Q: The target is Rpo11, a subunit of the DNA-directed RNA polymerase of Pyrobaculum aerophilum. Its sequence here is: MSPVLRLEILKLDDKYLELKAKGETYTLFSPLVEYLSNDPDVEYVQFDVDHPLQENAYFKLKVKRGNPLEAIQRAVNAILSDLEELERGFFS

The starting binder, an 89-residue helical miniprotein, is: MSEEERIKAEAAIKAEEFGRKQGELLKEGLSFKDAMYKLLKEIRKIIDSAKSEKEREYEERFLKYIFEFNREKLTSYFQKLIDVISGLA

Structure prediction before any mutation:
């Protein structure tokens, strides 16, 4: 049975998103932070794990333009596009 | 059980190991593409060591299913995040 990923919105407004996460957090948030940190519309992005035993994690995103959901959509699209490119390279 | 069903069942088991190793590499600080490439490269060695065309075809299908299972999991996590942000699902 796959680990459960639980997400809770702590703050959400026009330019800022903060959420708390438990479970398999690195798989989701490490790539997101990587791709968002290279996005010119992102002011800052952070991912921190609070305590190893509880595995509470916090994701924070502030954008310069647009809104947090739009930036996340761009990052997700880029990640999935890179996966498709890898697939083509390995499975021609 | 058909051969295809057996390959998928074995691939599902290995996909859990693939996912665990992926998380470990990302936690260590590897970029997403480097982590994926490292894991796929390890499996590629198995394909390249195949002793017959039939064995090679088997291993290629096996790797393909592992990749598909991993992509499906990532897609599911991304969709869950988007749903939570956009619709409080």
């Amino acid at each position: 049975m796959s680990p459960v990923l639980r997400l809770e919105i702590l703050k959400l407004d026009d330019k800022y998103l903060e959420l708390k996460a438990k479970g398999e957090t690195y798989t989701l948030f490490s790539p997101l932070v990587e791709y968002l940190s290279n996005d010119p519309d992102v002011e800052y992005v952070q991912f921190d794990v609070d305590h190893p035993l509880q595995e509470n994690a916090y994701f924070k995103l502030k954008v310069k333009r647009g809104n947090p959901l739009e930036a996340i959509q761009r990052a997700v699209n880029a990640i999935l596009s890179d996966l498709e490119e890898l697939e083509r390279g390995f499975f021609s | 059980m058909s051969e295809e069903e057996r390959i998928k069942a074995e691939a599902a088991i290995k996909a859990e190991e693939f996912g665990r190793k992926q998380g470990e590499l990302l936690k260590e600080g590897l970029s997403f593409k480097d982590a994926m490439y490292k894991l796929l490269k390890e499996i590629r060695k198995i394909i390249d060591s195949a002793k017959s065309e039939k064995e090679r075809e088997y291993e290629e299908r096996f790797l393909k299913y592992i990749f598909e299972f991993n992509r499906e999991k990532l897609t599911s996590y991304f969709q869950k995040l988007i749903d939570v942000i956009s619709g409080l699902a």

What is the site like?

A: It is largely helical and hydrophobic, with several acidic residues and an adjoining strand near the N-terminus. All structures and outcomes here come from computation, with no affinity measured. Each mutant is built on the baseline, the best binder so far.

Q: What happens with G23Y, Y77L and F78Q?

A: This mutant scores far below the baseline and is dropped. In helix 3, the binder's Phe78 lies against target Leu28, Leu32, Val76, Ile79 and Leu80. Gln78 keeps only Val76, adding a hydrogen bond to target Asn77. A polar group in this greasy patch is the likely cost, though Leu77 also loses a hydrogen bond to target Glu24, and Tyr23 adds bulk against target Tyr26 and Ser30.

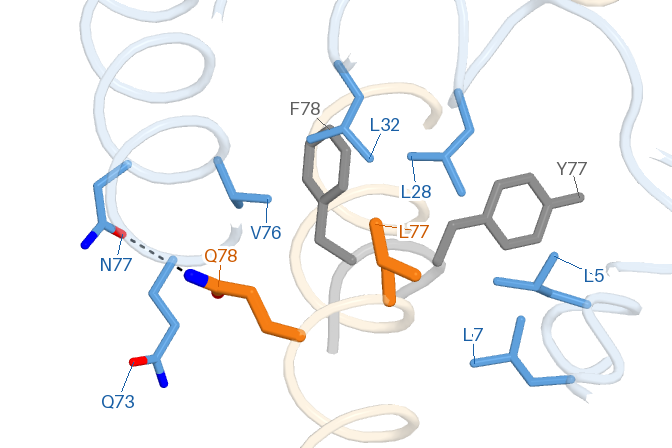
Y77L and F78Q near target Leu28, Val76 and Asn77, with old side chains gray, new ones orange and target residues blue. Dashes in these pictures mark polar contacts in a single prediction; the description keeps to bonds found in a majority of the models.

Q: And G23A, Y37N and K80Y?

A: Together they are predicted to improve binding, giving a new baseline. Lys80 hydrogen-bonds to the backbone of target Leu5, whereas Tyr80 bonds to that of Leu7 and lies along Leu5, Arg6 and Leu7. A ring covering this strand may help, but its effect is not separated from those of Ala23 and Asn37, which only graze the target.

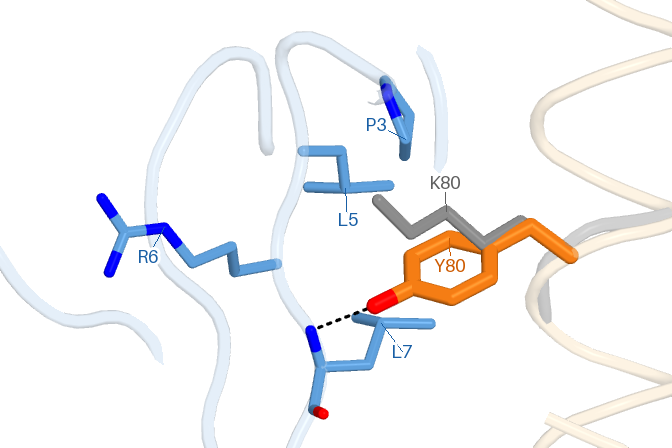
K80Y beside target Leu5, Arg6 and Leu7.

Q: What about F67L, Y77D and I85V?

A: The mutant scores slightly above the baseline and replaces it. Leu67 retains target Glu87 and Phe91 but loses Phe90, Asp77 retains only target Leu5, and Val85 still meets target Leu17 and Leu69. These contacts do not explain the gain.

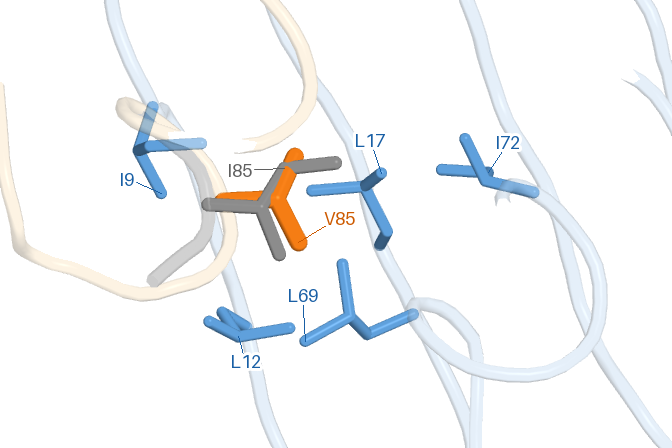
I85V near target Leu17 and Leu69.

Q: How do I43N, L63M and F69L fare?

A: They score about level, so the baseline stays. Asn43 largely withdraws from target Phe90 while Met63 reaches Phe90 and Phe91, perhaps an even trade. Binder position 69 makes no lasting contact.

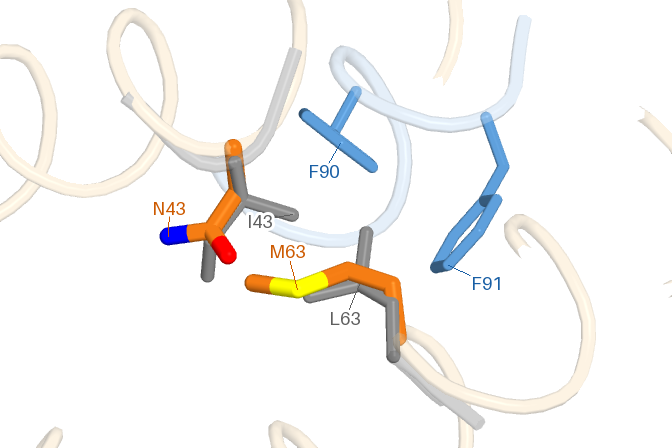
L63M and I43N beside target Phe90 and Phe91.

Q: What of E16Y, E60V and D77G?

A: Predicted binding hardly changes, and none is kept. Binder position 16 swaps a hydrogen bond to the backbone of target Met1 for contact with Ser2, Val60 stays peripheral, and Gly77 lets go of target Leu5. The side chain at 77 seems dispensable.

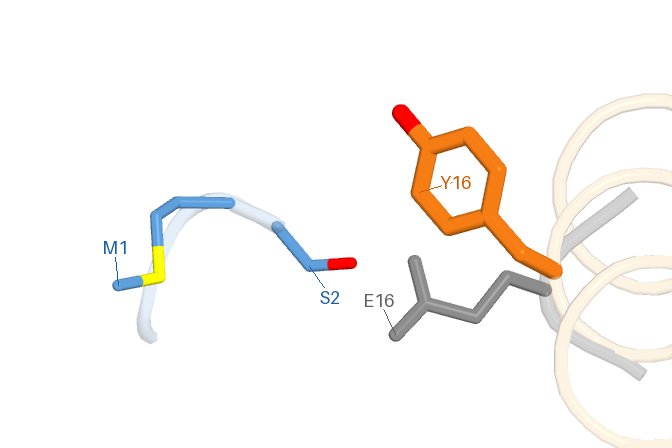
E16Y near target Met1 and Ser2.

Q: And K27V, Y80H and V84I?

A: This mutant roughly ties with the baseline, which stands. Val27 still meets target Tyr26, and Ile84 keeps target Ile9 but loses Leu7. His80 touches target Met1 and Leu7 without tyrosine's hydrogen bond, suggesting that the bond is not essential.

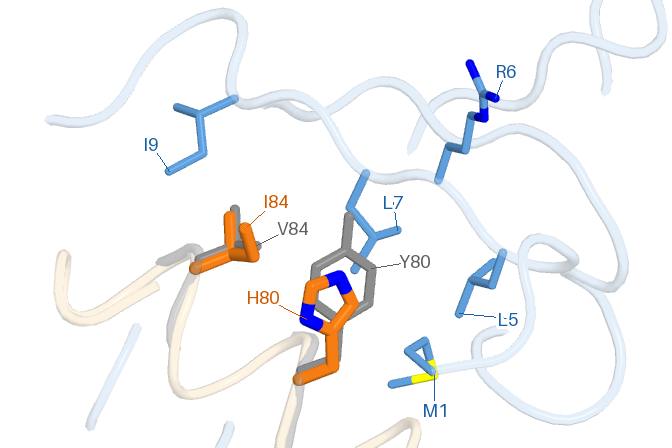
Y80H and V84I near target Met1, Leu7 and Ile9.

Q: What do E16F, R44T and D77E do?

A: They leave predicted binding much the same and are set aside. Phe16 and Thr44 give up hydrogen bonds to the target backbone at Met1 and Phe90, and Glu77 approaches the like charge of target Glu24. The binder's Lys73 regains a salt bridge to that glutamate, possibly compensating.

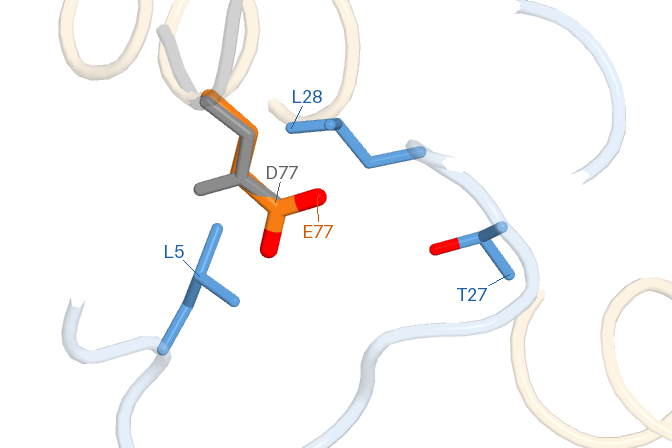
D77E near target Leu5, Thr27 and Leu28.

Q: How about L63M, Y80S and V85I?

A: The score is about even, and the baseline holds. Met63 only brushes target Phe91, and Ile85 has the same partners as valine. Little Ser80 loses nearly all contact with the target strand, so even the ring there appears optional.

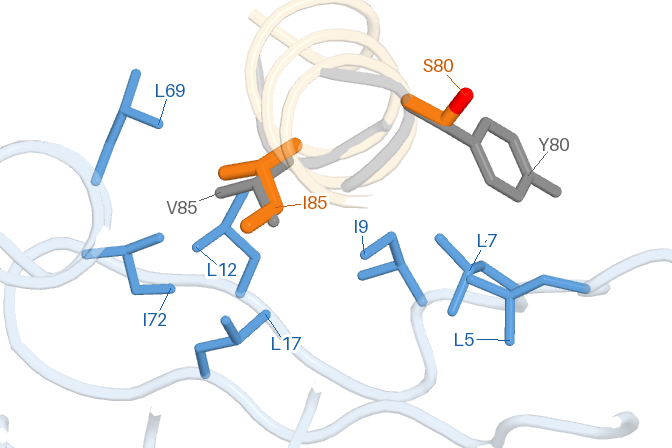
V85I and Y80S near target Leu7, Leu17 and Leu69.

Q: What follows from F32M, K33A and R44M?

A: No clear change in binding is predicted, so none carries forward. In helix 2, Met32 preserves phenylalanine's contacts with target Pro31 and Leu83 and its backbone hydrogen bond to Glu34, but loses Tyr35 and Ile79. A flexible hydrophobic residue apparently suffices. Ala33 forfeits a salt bridge to target Asp82, and Met44 rests against target Phe90 without a hydrogen bond.

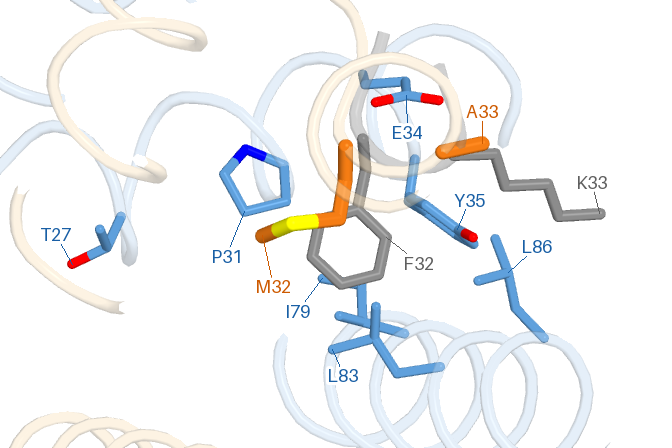
F32M and K33A near target Pro31, Leu83 and Leu86.

Q: And K27D, F32K and R44I?

A: These replacements are predicted to impair binding greatly and are discarded. Lys32 forms a salt bridge with target Asp82, which the binder's Lys33 loses, and abandons target Pro31, Ile79 and Leu83. The charge pair probably cannot repay the lost hydrophobic cover. Asp27 and Ile44 keep their target partners, Tyr26 and Phe90, though either could share the blame.

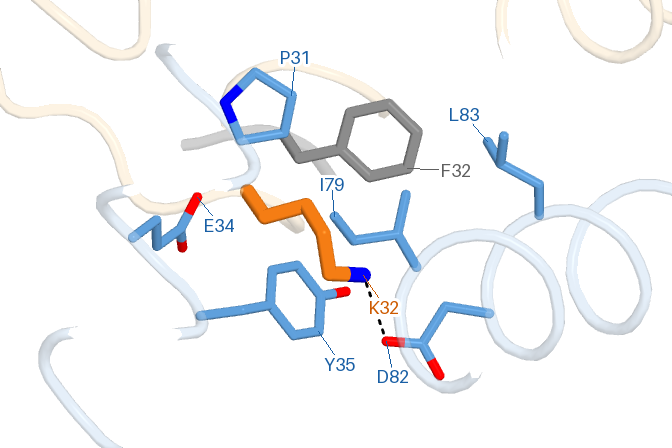
F32K among target Pro31, Tyr35, Asp82 and Leu83.

Q: What about S31G, E57K and F69L?

A: The mutant scores on a par with the baseline and is not adopted. Gly31, in a binder loop, skims target Glu34 as serine does, and the other two positions have no stable target partner, which may explain the indifference.

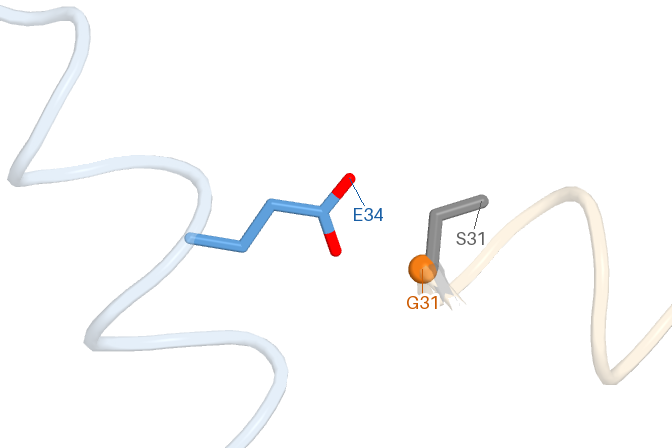
S31G beside target Glu34.

Q: How do D34T, L67F and Y80R compare?

A: Predicted binding is similar, leaving the baseline in place. Thr34 stays off the interface, and Phe67 adds contact with target Leu83. Arg80 hydrogen-bonds to the backbone of target Leu5 but lacks tyrosine's packing.

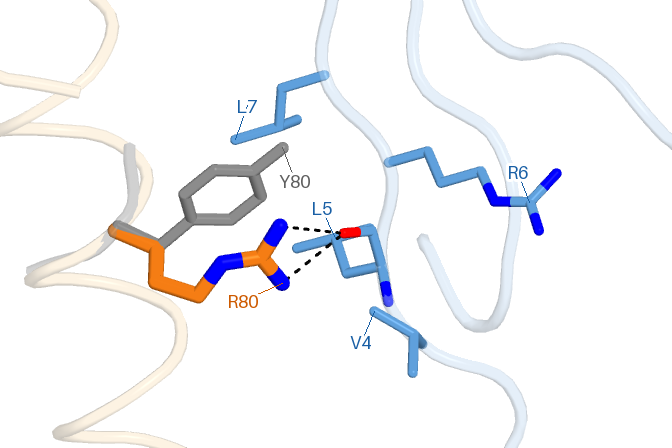
Y80R beside target Leu5, Arg6 and Leu7.

Q: And I43N, F62V and K64E?

A: They are predicted to improve binding slightly, and all three enter the baseline. Asn43 leaves target Phe90, binder position 62 remains out of contact, and Glu64 lies against target Phe91 as lysine does. Nothing in these contacts accounts for the gain.

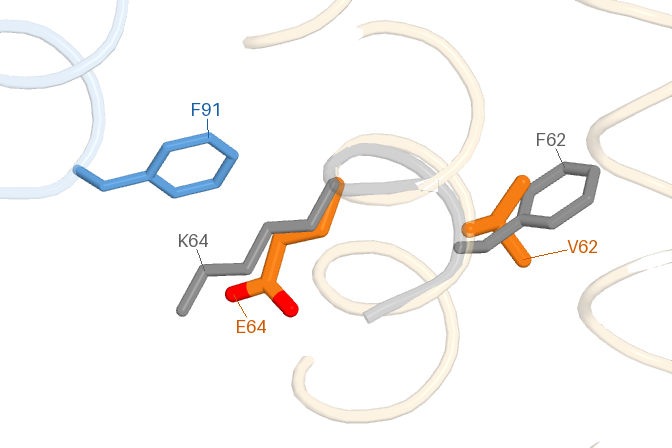
K64E and F62V with target Phe91.

Q: What happens with R44W, L81I and I82F?

A: This mutant scores about the same as the baseline, which is retained. Trp44 spans target Phe90 and Phe91 but loses arginine's hydrogen bond, and Ile81 trades target Ile72 for Phe29. Phe82 settles against target Leu69, Ile72, Gln73 and Val76. Losses around target Asp82 and Leu86 may offset the added packing.

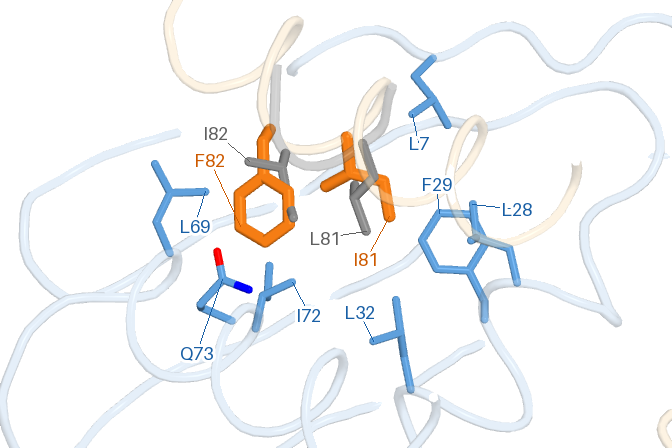
L81I and I82F near target Phe29, Leu69 and Ile72.

Q: Which design comes out best overall?

A: The one carrying G23A, Y37N, I43N, F62V, K64E, F67L, Y77D, K80Y and I85V. It scores far above the start, with a confidently predicted interface. Its sequence is: MSEEERIKAEAAIKAEEFGRKQAELLKEGLSFKDAMNKLLKENRKIIDSAKSEKEREYEERVLEYILEFNREKLTSDFQYLIDVVSGLA

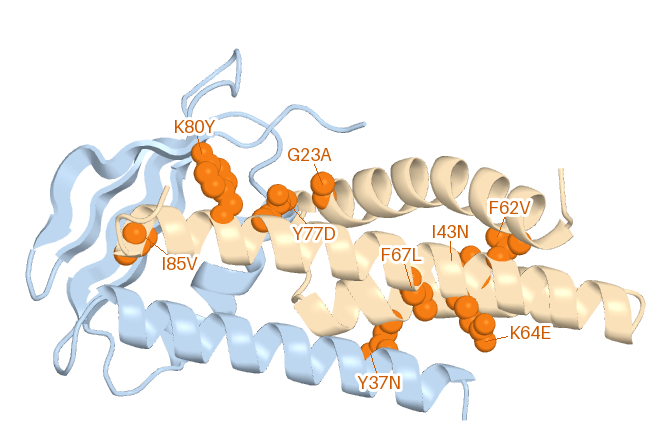
The final complex, with the target pale blue, the binder pale orange and side chains that differ from the start as orange spheres.

Q: So what does this target want from a binder?

A: The predictions favor hydrophobic side chains at two apparent anchors: phenylalanine at binder position 78, facing target Leu28, Leu32 and Val76, and phenylalanine or methionine at 32, facing target Pro31 and Leu83. Around them, aliphatic residues at binder positions 81, 84 and 85 cover target Leu7, Ile9 and Leu17. The binder's Met36 and Leu40 meet the target's last helix, and Arg71 pairs with target Glu87, though these three are never varied.

Tyrosine fits binder position 80, but that position, like 44 and 77, accepts quite different residues, and extra bulk does not reliably raise the score. The predictions mainly argue against polar or charged residues at binder positions 32 and 78, an inference from mutants that each carry other replacements too.